# Editing a nanobody against UPF0235 protein JJ873_06270

The target is UPF0235 protein JJ873_06270 from Maricaulis sp.

Target sequence: MFETGSGQLDVRVRVTPKSAADSVEGLHVGADGKSALALRVRALPDKGKANKAVIALFADWARCAKRDIDVVRGATARIKTLRVSGSADQLTRIRQQLEALTHER

Starting nanobody (numbered sequentially along the chain): QVQLVESGGGLVQPGGSLRLSCAASGSIASMNTVGWYRQAPGEQRESVASMLGDLLIEYADSVKGRFTISRDNAKNTVALQMNSLKPEDTAVYYCHAVRRIRGRRYDYWGQGTQVTVSS

Predicted complex (target, then binder):
Amino acid sequence: MFETGSGQLDVRVRVTPKSAADSVEGLHVGADGKSALALRVRALPDKGKANKAVIALFADWARCAKRDIDVVRGATARIKTLRVSGSADQLTRIRQQLEALTHER
Amino acid sequence: QVQLVESGGGLVQPGGSLRLSCAASGSIASMNTVGWYRQAPGEQRESVASMLGDLLIEYADSVKGRFTISRDNAKNTVALQMNSLKPEDTAVYYCHAVRRIRGRRYDYWGQGTQVTVSS
């Protein structure tokens, strides 16, 4: 069993706008059992401003370029999907950072 | 004990589509990771697509934009929608799942389903 190099990550995020600070809050598990990365942003729920703030916050947390992140689902919703592009090494590090949040110990 | 059974493989022309399905005897919702691997003759088995819960979906570079993984916890299935198929996608496709219980990792594999892309 072997893994090949990653080409794309799709990350589910849950965004709370109008917050006092921009911050990554860890995992949120909804009533349906579905997990997402919880993000708080100061930006108002205006689609363009909130999405830019989400991309900036995630890029800073994941240490990747904003231009490598697209909102591919949920542009006008609190639950969004971020598509992250990058080198195989970069995507592996981001995957590991996300995995650490799942408390698999 | 969890058993995984793949279906949906077959012969298709280049540019065509197939939808693979993986039925589980145990709960898919309880799996930490579910995914698809493939192995072509003479090659090592490679990861194609995977889901870490609902948090993260990862695709191999060779299939990005063409393949979509999904799961249906109510139907206890994992699917792989394969579009714009190419001859190099020809392989045996395996369903894979990982469950962690009290720190122990358990890997489950299906028997595989053949996908052949040929004119």

Every structure here, and every gain, loss or neutral effect, is a computational estimate rather than a measurement.

## 1. p.Leu55Phe

The predicted binding call for p.Leu55Phe is a large loss. In the starting design, our first baseline, Leu55 in the binder's CDR2 nestles against target Leu27, Ala36, Leu37 and Leu98, while its backbone hydrogen-bonds to that of target Arg12. With Phe, no reliable binding pose emerges. This hydrophobic pocket probably cannot accommodate a rigid ring.

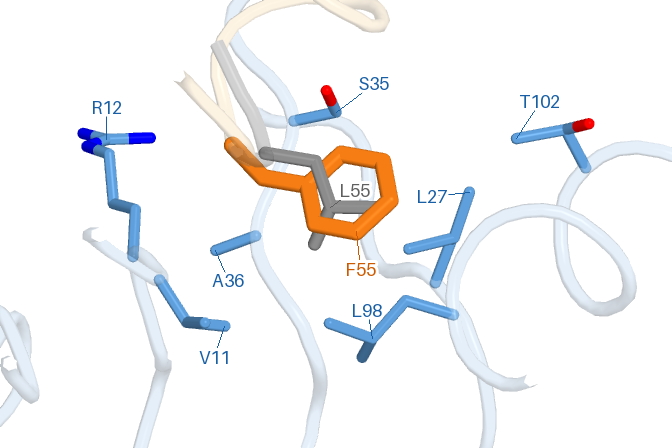
p.Leu55Phe near target Arg12, Leu27, Ala36 and Leu98, with the old side chain gray, the new one orange and target residues blue. Only one of the repeated predictions is pictured each time, with dashes for its possible hydrogen bonds; the text follows the consensus of the predictions, so the two can differ.

## 2. p.Ile57Thr

With p.Ile57Thr, the binder is predicted to hold the target more firmly. Either residue at this CDR2 position pairs backbone to backbone with Asp10 in a target strand, and binder Glu58 now also rests against target Arg95. Thr keeps the β-branching that suits strands with less bulk, which may help, though the contacts explain little. This becomes the baseline.

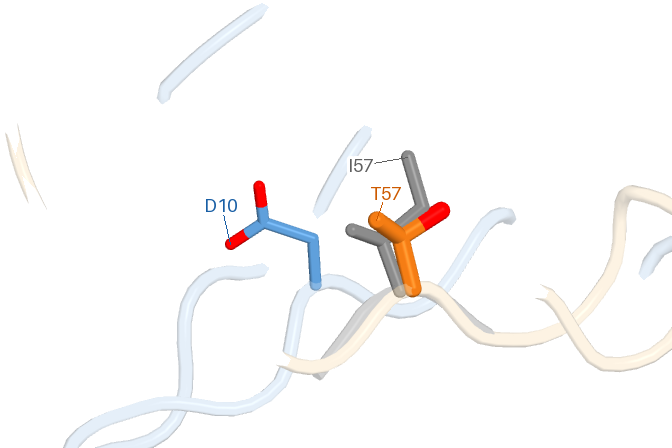
p.Ile57Thr beside target Asp10.

## 3. p.Asp54Trp/p.Thr57Pro

The model says p.Asp54Trp/p.Thr57Pro greatly weakens the interface. Asp54 in CDR2 lies against target Lys34 and bonds through its backbone to target Ser35, while Thr57 pairs with target Asp10. The variant cannot be placed with confidence. Proline lacks a backbone NH and could break the strand pairing, and Trp may crowd its neighbors, but the effects cannot be separated.

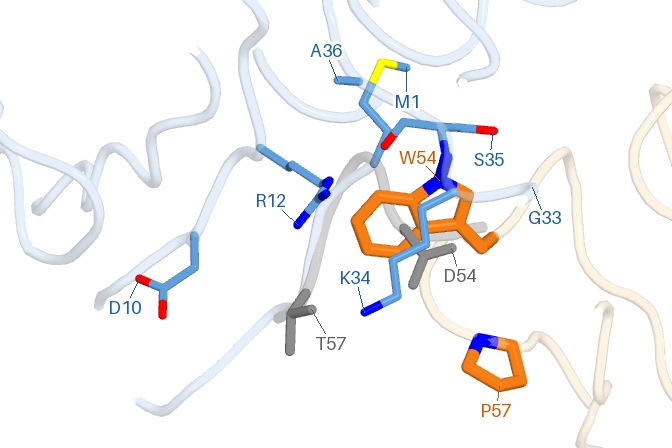
p.Asp54Trp/p.Thr57Pro with target Asp10, Lys34 and Ser35.

## 4. p.Gly53Phe

According to the prediction, p.Gly53Phe makes the binder better at holding the target. Gly53 in CDR2 only grazes target Ser35, whereas Phe reaches Thr102 on a target helix. The ring probably covers surface that glycine leaves bare. The edit joins Thr57 in the baseline.

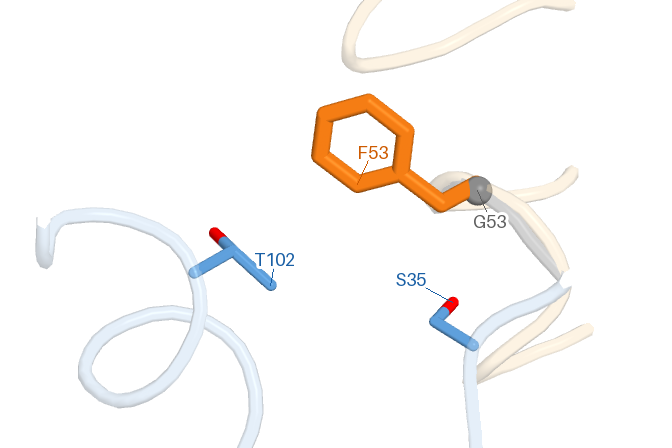
p.Gly53Phe near target Ser35 and Thr102.

## 5. p.Glu58Tyr

For p.Glu58Tyr, predicted binding moves neither up nor down. Glu58 in CDR2 touches target Phe2, Ser6, Leu9 and Arg95, forming a salt bridge with the arginine. Tyr gives up the bridge, lies against target Thr4 and Leu9, and hydrogen-bonds to the backbone of target Gly5.

Binder Asp61 gains bonds to target Ser6, while backbone bonds disappear from binder Asp54 and Leu55 to target Ser35, and from binder Tyr59 to target Gly7. The changes seem to balance, and the baseline keeps Glu.

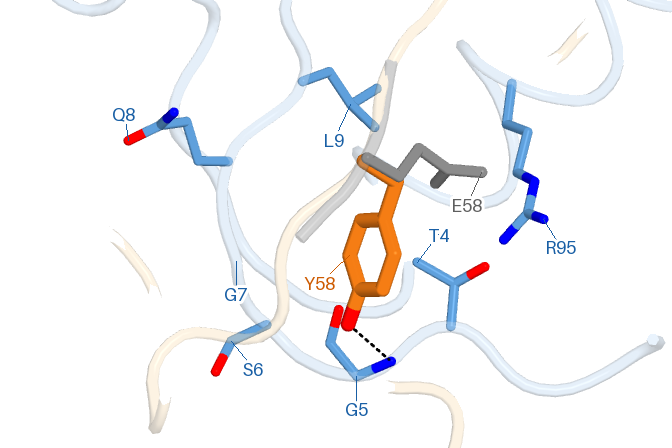
p.Glu58Tyr among target Thr4, Gly5, Leu9 and Arg95.

## 6. p.Phe53Leu/p.Glu58Gln

The computed binding verdict on p.Phe53Leu/p.Glu58Gln is much worse. Leu53 still reaches target Thr102 and adds Ser35. Neutral Gln58 stays against target Leu9 and Arg95 but loses the salt bridge and the contacts with Phe2 and Ser6. Binder Arg100 picks up target His103, and the same backbone bonds to Ser35 and Gly7 vanish as in variant 5.

That variant tolerates losing these bonds and the bridge, so the missing ring at 53 is a suspect, although neither edit is isolated.

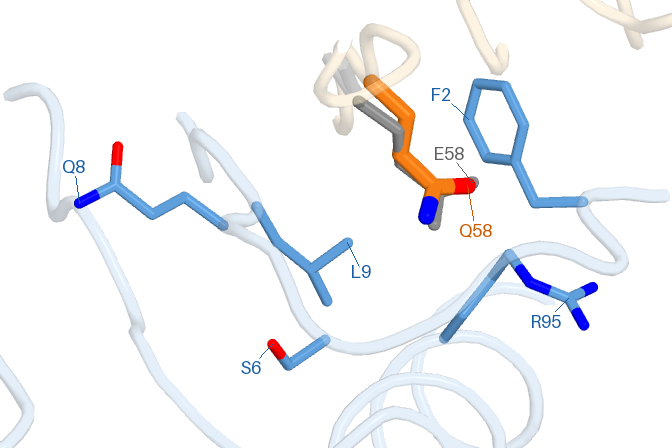
p.Glu58Gln near target Phe2, Ser6, Leu9 and Arg95.

## 7. p.Leu56Phe/p.Tyr59Leu

The predicted call for p.Leu56Phe/p.Tyr59Leu, both in CDR2, is a loss. Leu56 fits between the target's strand and helix, against Leu9, Arg95 and Leu98. Phe keeps those neighbors and adds Val11 and Glu99. Leu59 retains Tyr's side-chain contact and backbone bond with target Gln8, but drops the bond to Gly7. The extra contacts at 56 may reflect crowding, though either edit could be responsible.

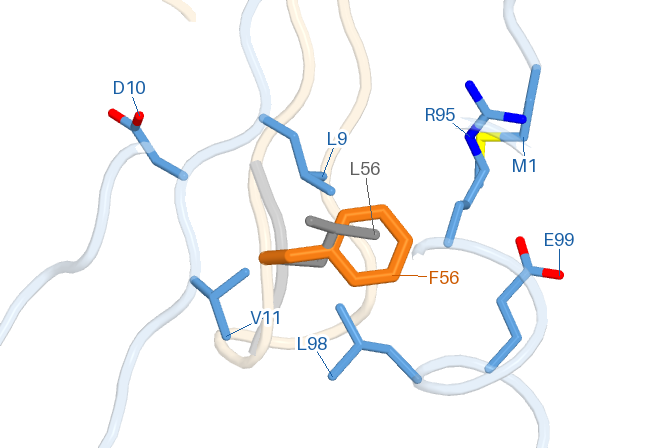
p.Leu56Phe among target Leu9, Val11, Arg95, Leu98 and Glu99.

## 8. p.Phe53Gly/p.Asp107Asn

With p.Phe53Gly/p.Asp107Asn, the modelled binder holds the target less firmly. Returning to glycine trades the contact with target Thr102 for a faint brush with Ser35. Binder position 107, in CDR3, makes no lasting contact as Asp or Asn. Losing the ring is the likelier cause, since variant 4 shows its benefit alone.

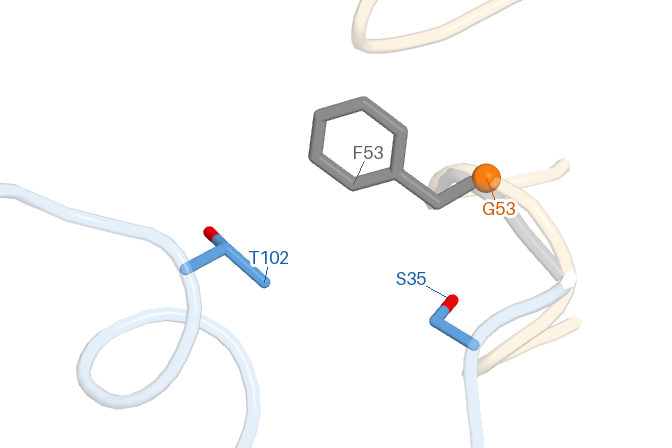
p.Phe53Gly near target Ser35 and Thr102.

## 9. p.Glu58Ser

The model says p.Glu58Ser leaves the interface about as strong as before. Short Ser only skims target Gln8, Leu9 and Arg95, giving up Glu's close contacts and salt bridge. The bridge therefore looks dispensable, perhaps because water competes for such charged groups. Glu stays in the baseline.

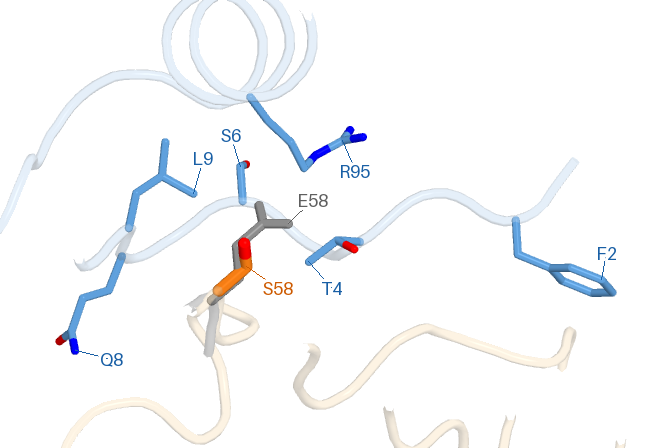
p.Glu58Ser near target Gln8, Leu9 and Arg95.

## 10. p.Leu55Ile

According to the prediction, p.Leu55Ile makes the binder far worse at holding the target. Ile keeps the backbone bond to target Arg12 and the contact with Ala36, but loses Leu27, Leu37, Leu98 and the bond to Ser35. Binder Tyr59 also unpairs from target Gly7 and Gln8. New contacts from binder Leu52 to target Leu98, and binder Asp54 to target Ser35, do not compensate.

Ile is as large as Leu but branches nearer the backbone, so the pocket apparently selects for shape as well as hydrophobicity.

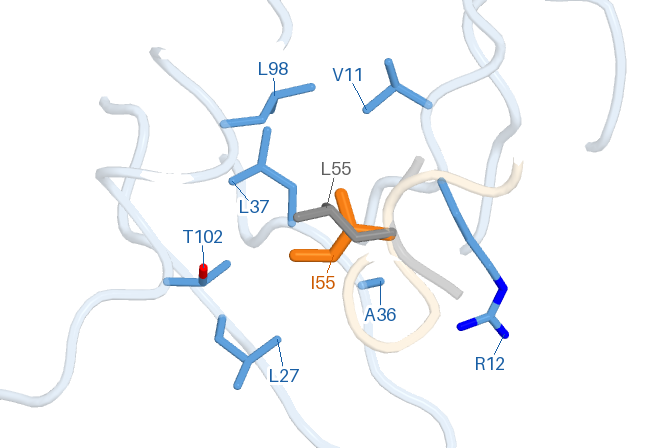
p.Leu55Ile with target Arg12, Leu27, Ala36, Leu37 and Leu98.

## 11. p.Ser50Lys

For p.Ser50Lys, predicted binding moves downward. Ser50 in CDR2 rests against target Phe2. Lys loses that contact and brings a positive charge close to target Arg95, while binder Tyr59 loses its backbone bonds to target Gly7 and Gln8. Charge repulsion plausibly unsettles this end of the strand pairing.

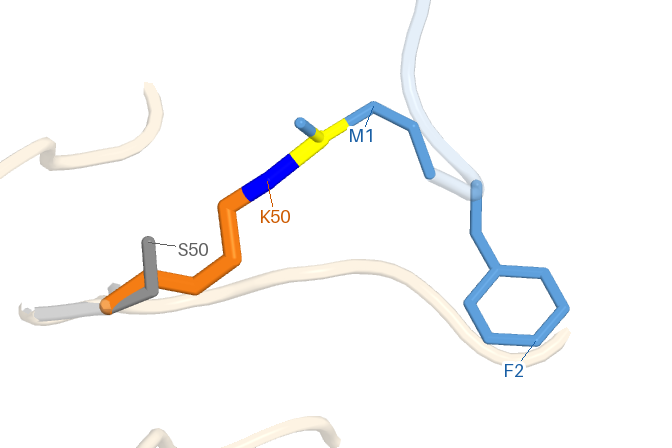
p.Ser50Lys near target Met1 and Phe2.

## 12. p.Leu55Ala/p.Leu56Tyr

The computed verdict on p.Leu55Ala/p.Leu56Tyr is much worse. The binder's two leucines normally cover the hydrophobic patch that includes target Leu9, Leu27, Leu37 and Leu98, and without them no dependable pose appears. Ala probably leaves its pocket underfilled while Tyr overfills the adjoining one, but their shares are unknown.

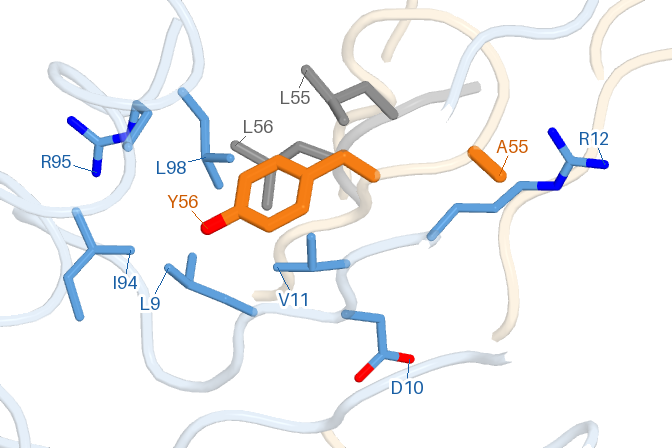
p.Leu55Ala/p.Leu56Tyr laid onto the earlier design's pose, near target Leu9, Arg12, Arg95 and Leu98.

## 13. p.Leu56Tyr

The predicted call for p.Leu56Tyr alone is a large loss. Tyr keeps Leu's contacts with target Leu9, Arg95 and Leu98, adds Val11 and hydrogen-bonds to Glu99, while binder Tyr59 loses its bond to target Gly7. As with Phe in variant 7, a longer contact list accompanies a poorer result. An aromatic ring here may simply be too bulky.

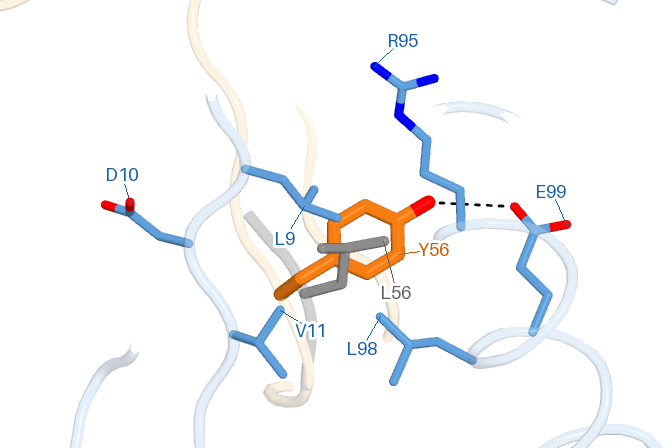
p.Leu56Tyr among target Leu9, Val11, Arg95, Leu98 and Glu99.

## 14. p.Leu52Asn/p.Phe53Asn

With p.Leu52Asn/p.Phe53Asn, the binder is predicted to hold the target far less firmly. Leu52 in CDR2 leans on target Glu99 and Thr102, and Phe53 also covers Thr102. The double Asn variant finds no trustworthy pose. Small polar amides are probably poor substitutes for nonpolar cover on this helix, though neither edit can be blamed alone.

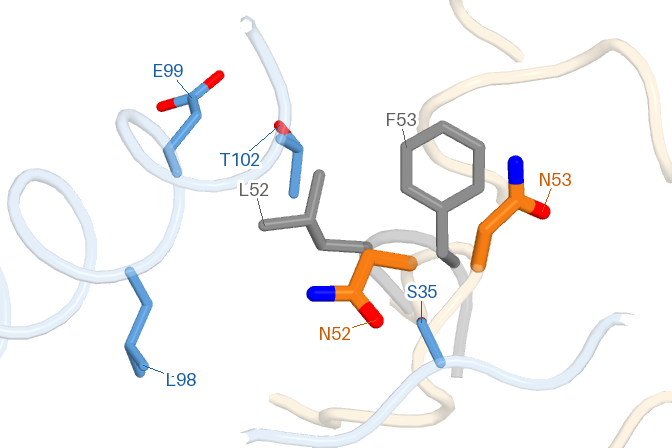
p.Leu52Asn/p.Phe53Asn laid onto the earlier design's pose, near target Glu99 and Thr102.

## 15. p.Thr57Val/p.Gly103Tyr

The model says p.Thr57Val/p.Gly103Tyr leaves the interface essentially intact. Val preserves the backbone pairing with target Asp10, and binder position 103 in CDR3 has no persistent contact before or after. Val resembles Thr in shape but lacks the hydroxyl, suggesting that compactness matters more than polarity at 57. The baseline is unchanged.

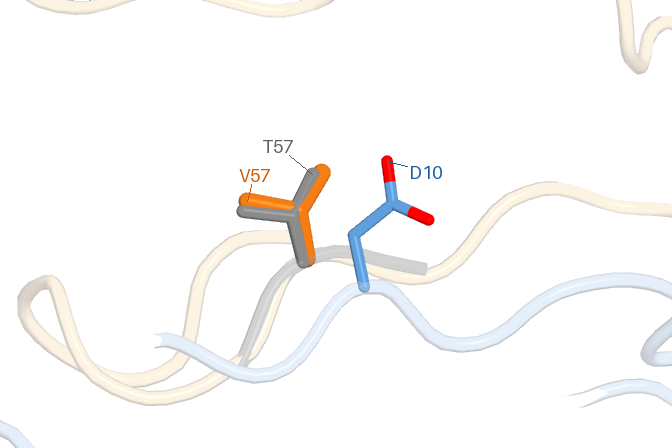
p.Thr57Val beside target Asp10.

## 16. p.Asp54Glu/p.Tyr59His

According to the prediction, p.Asp54Glu/p.Tyr59His makes the binder better at holding the target. Glu54 stays against target Lys34 and bonds through its side chain to the backbone of Ser35, where Asp used its own backbone. Binder Leu55 loses its bond to that serine. His59 keeps the backbone pairing with target Gln8 but sheds Tyr's side-chain contact there and the bond to Gly7.

Glu's longer reach may help, but the credit belongs to the pair, and both edits enter the baseline.

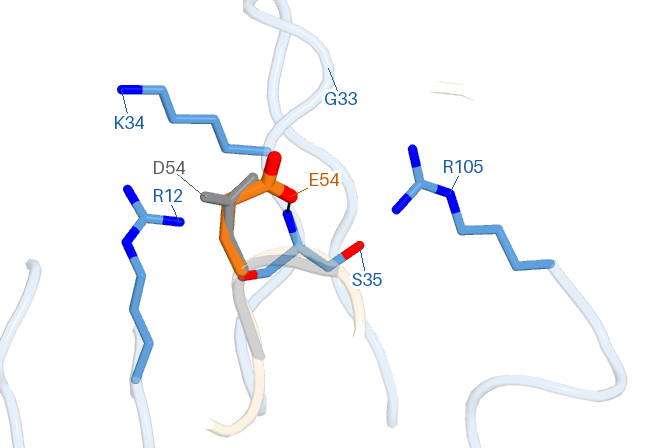
p.Asp54Glu near target Lys34 and Ser35.

## 17. p.Thr57Ile/p.Arg100Tyr

For p.Thr57Ile/p.Arg100Tyr, predicted binding moves downward. Ile57 still pairs with target Asp10. In CDR3, Arg100 only brushes target Glu99 and His103, whereas Tyr settles against His103. Binder Asn32 gains hydrogen bonds to target Thr102 and binder Leu52 reaches target Leu98, but binder His59 unpairs from target Gln8. The result fits the preference for Thr over Ile in variant 2, although Tyr100 may contribute.

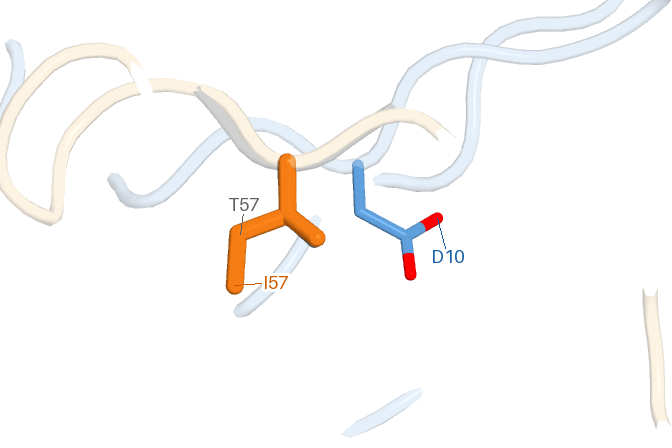
p.Thr57Ile beside target Asp10.

## The final design and what the target wants

The best design is variant 16, carrying p.Gly53Phe/p.Asp54Glu/p.Ile57Thr/p.Tyr59His. It is predicted to bind far better than the start, with a confidently modelled interface.

Final sequence: QVQLVESGGGLVQPGGSLRLSCAASGSIASMNTVGWYRQAPGEQRESVASMLFELLTEHADSVKGRFTISRDNAKNTVALQMNSLKPEDTAVYYCHAVRRIRGRRYDYWGQGTQVTVSS

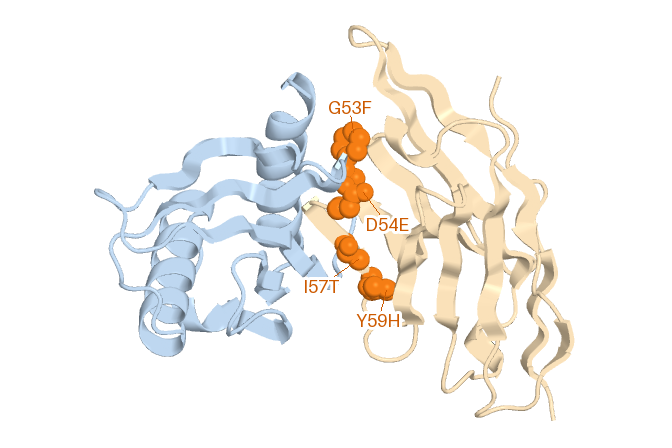
The final complex, with the target pale blue, the binder pale orange and the side chains that differ from the start as orange spheres.

The predictions favor a CDR2 that runs alongside the target's strand, with the backbones of binder positions 55, 57 and 59 bonded to target Arg12, Asp10 and Gln8. Leu55 and Leu56 appear to anchor it in the hydrophobic patch between strands and helix, and every variant replacing either fares worse.

Around that core, they favor nonpolar cover on the target's helix, with binder Leu52 against Glu99 and Thr102, and binder Phe53 against Thr102 and nearby Arg105. Position 57 prefers a compact β-branched residue, Thr or probably Val. Glu54 and His59 are supported as a pair. Position 58 accepts Glu, Tyr or Ser, and no variant with a CDR3 edit brings a gain.

The predictions argue against aromatic rings at 55 or 56, Ile at 55, and a positive charge at 50 near target Arg95. On the less direct evidence of paired edits, they also discourage proline in the pairing strand and small polar residues at 52 and 53.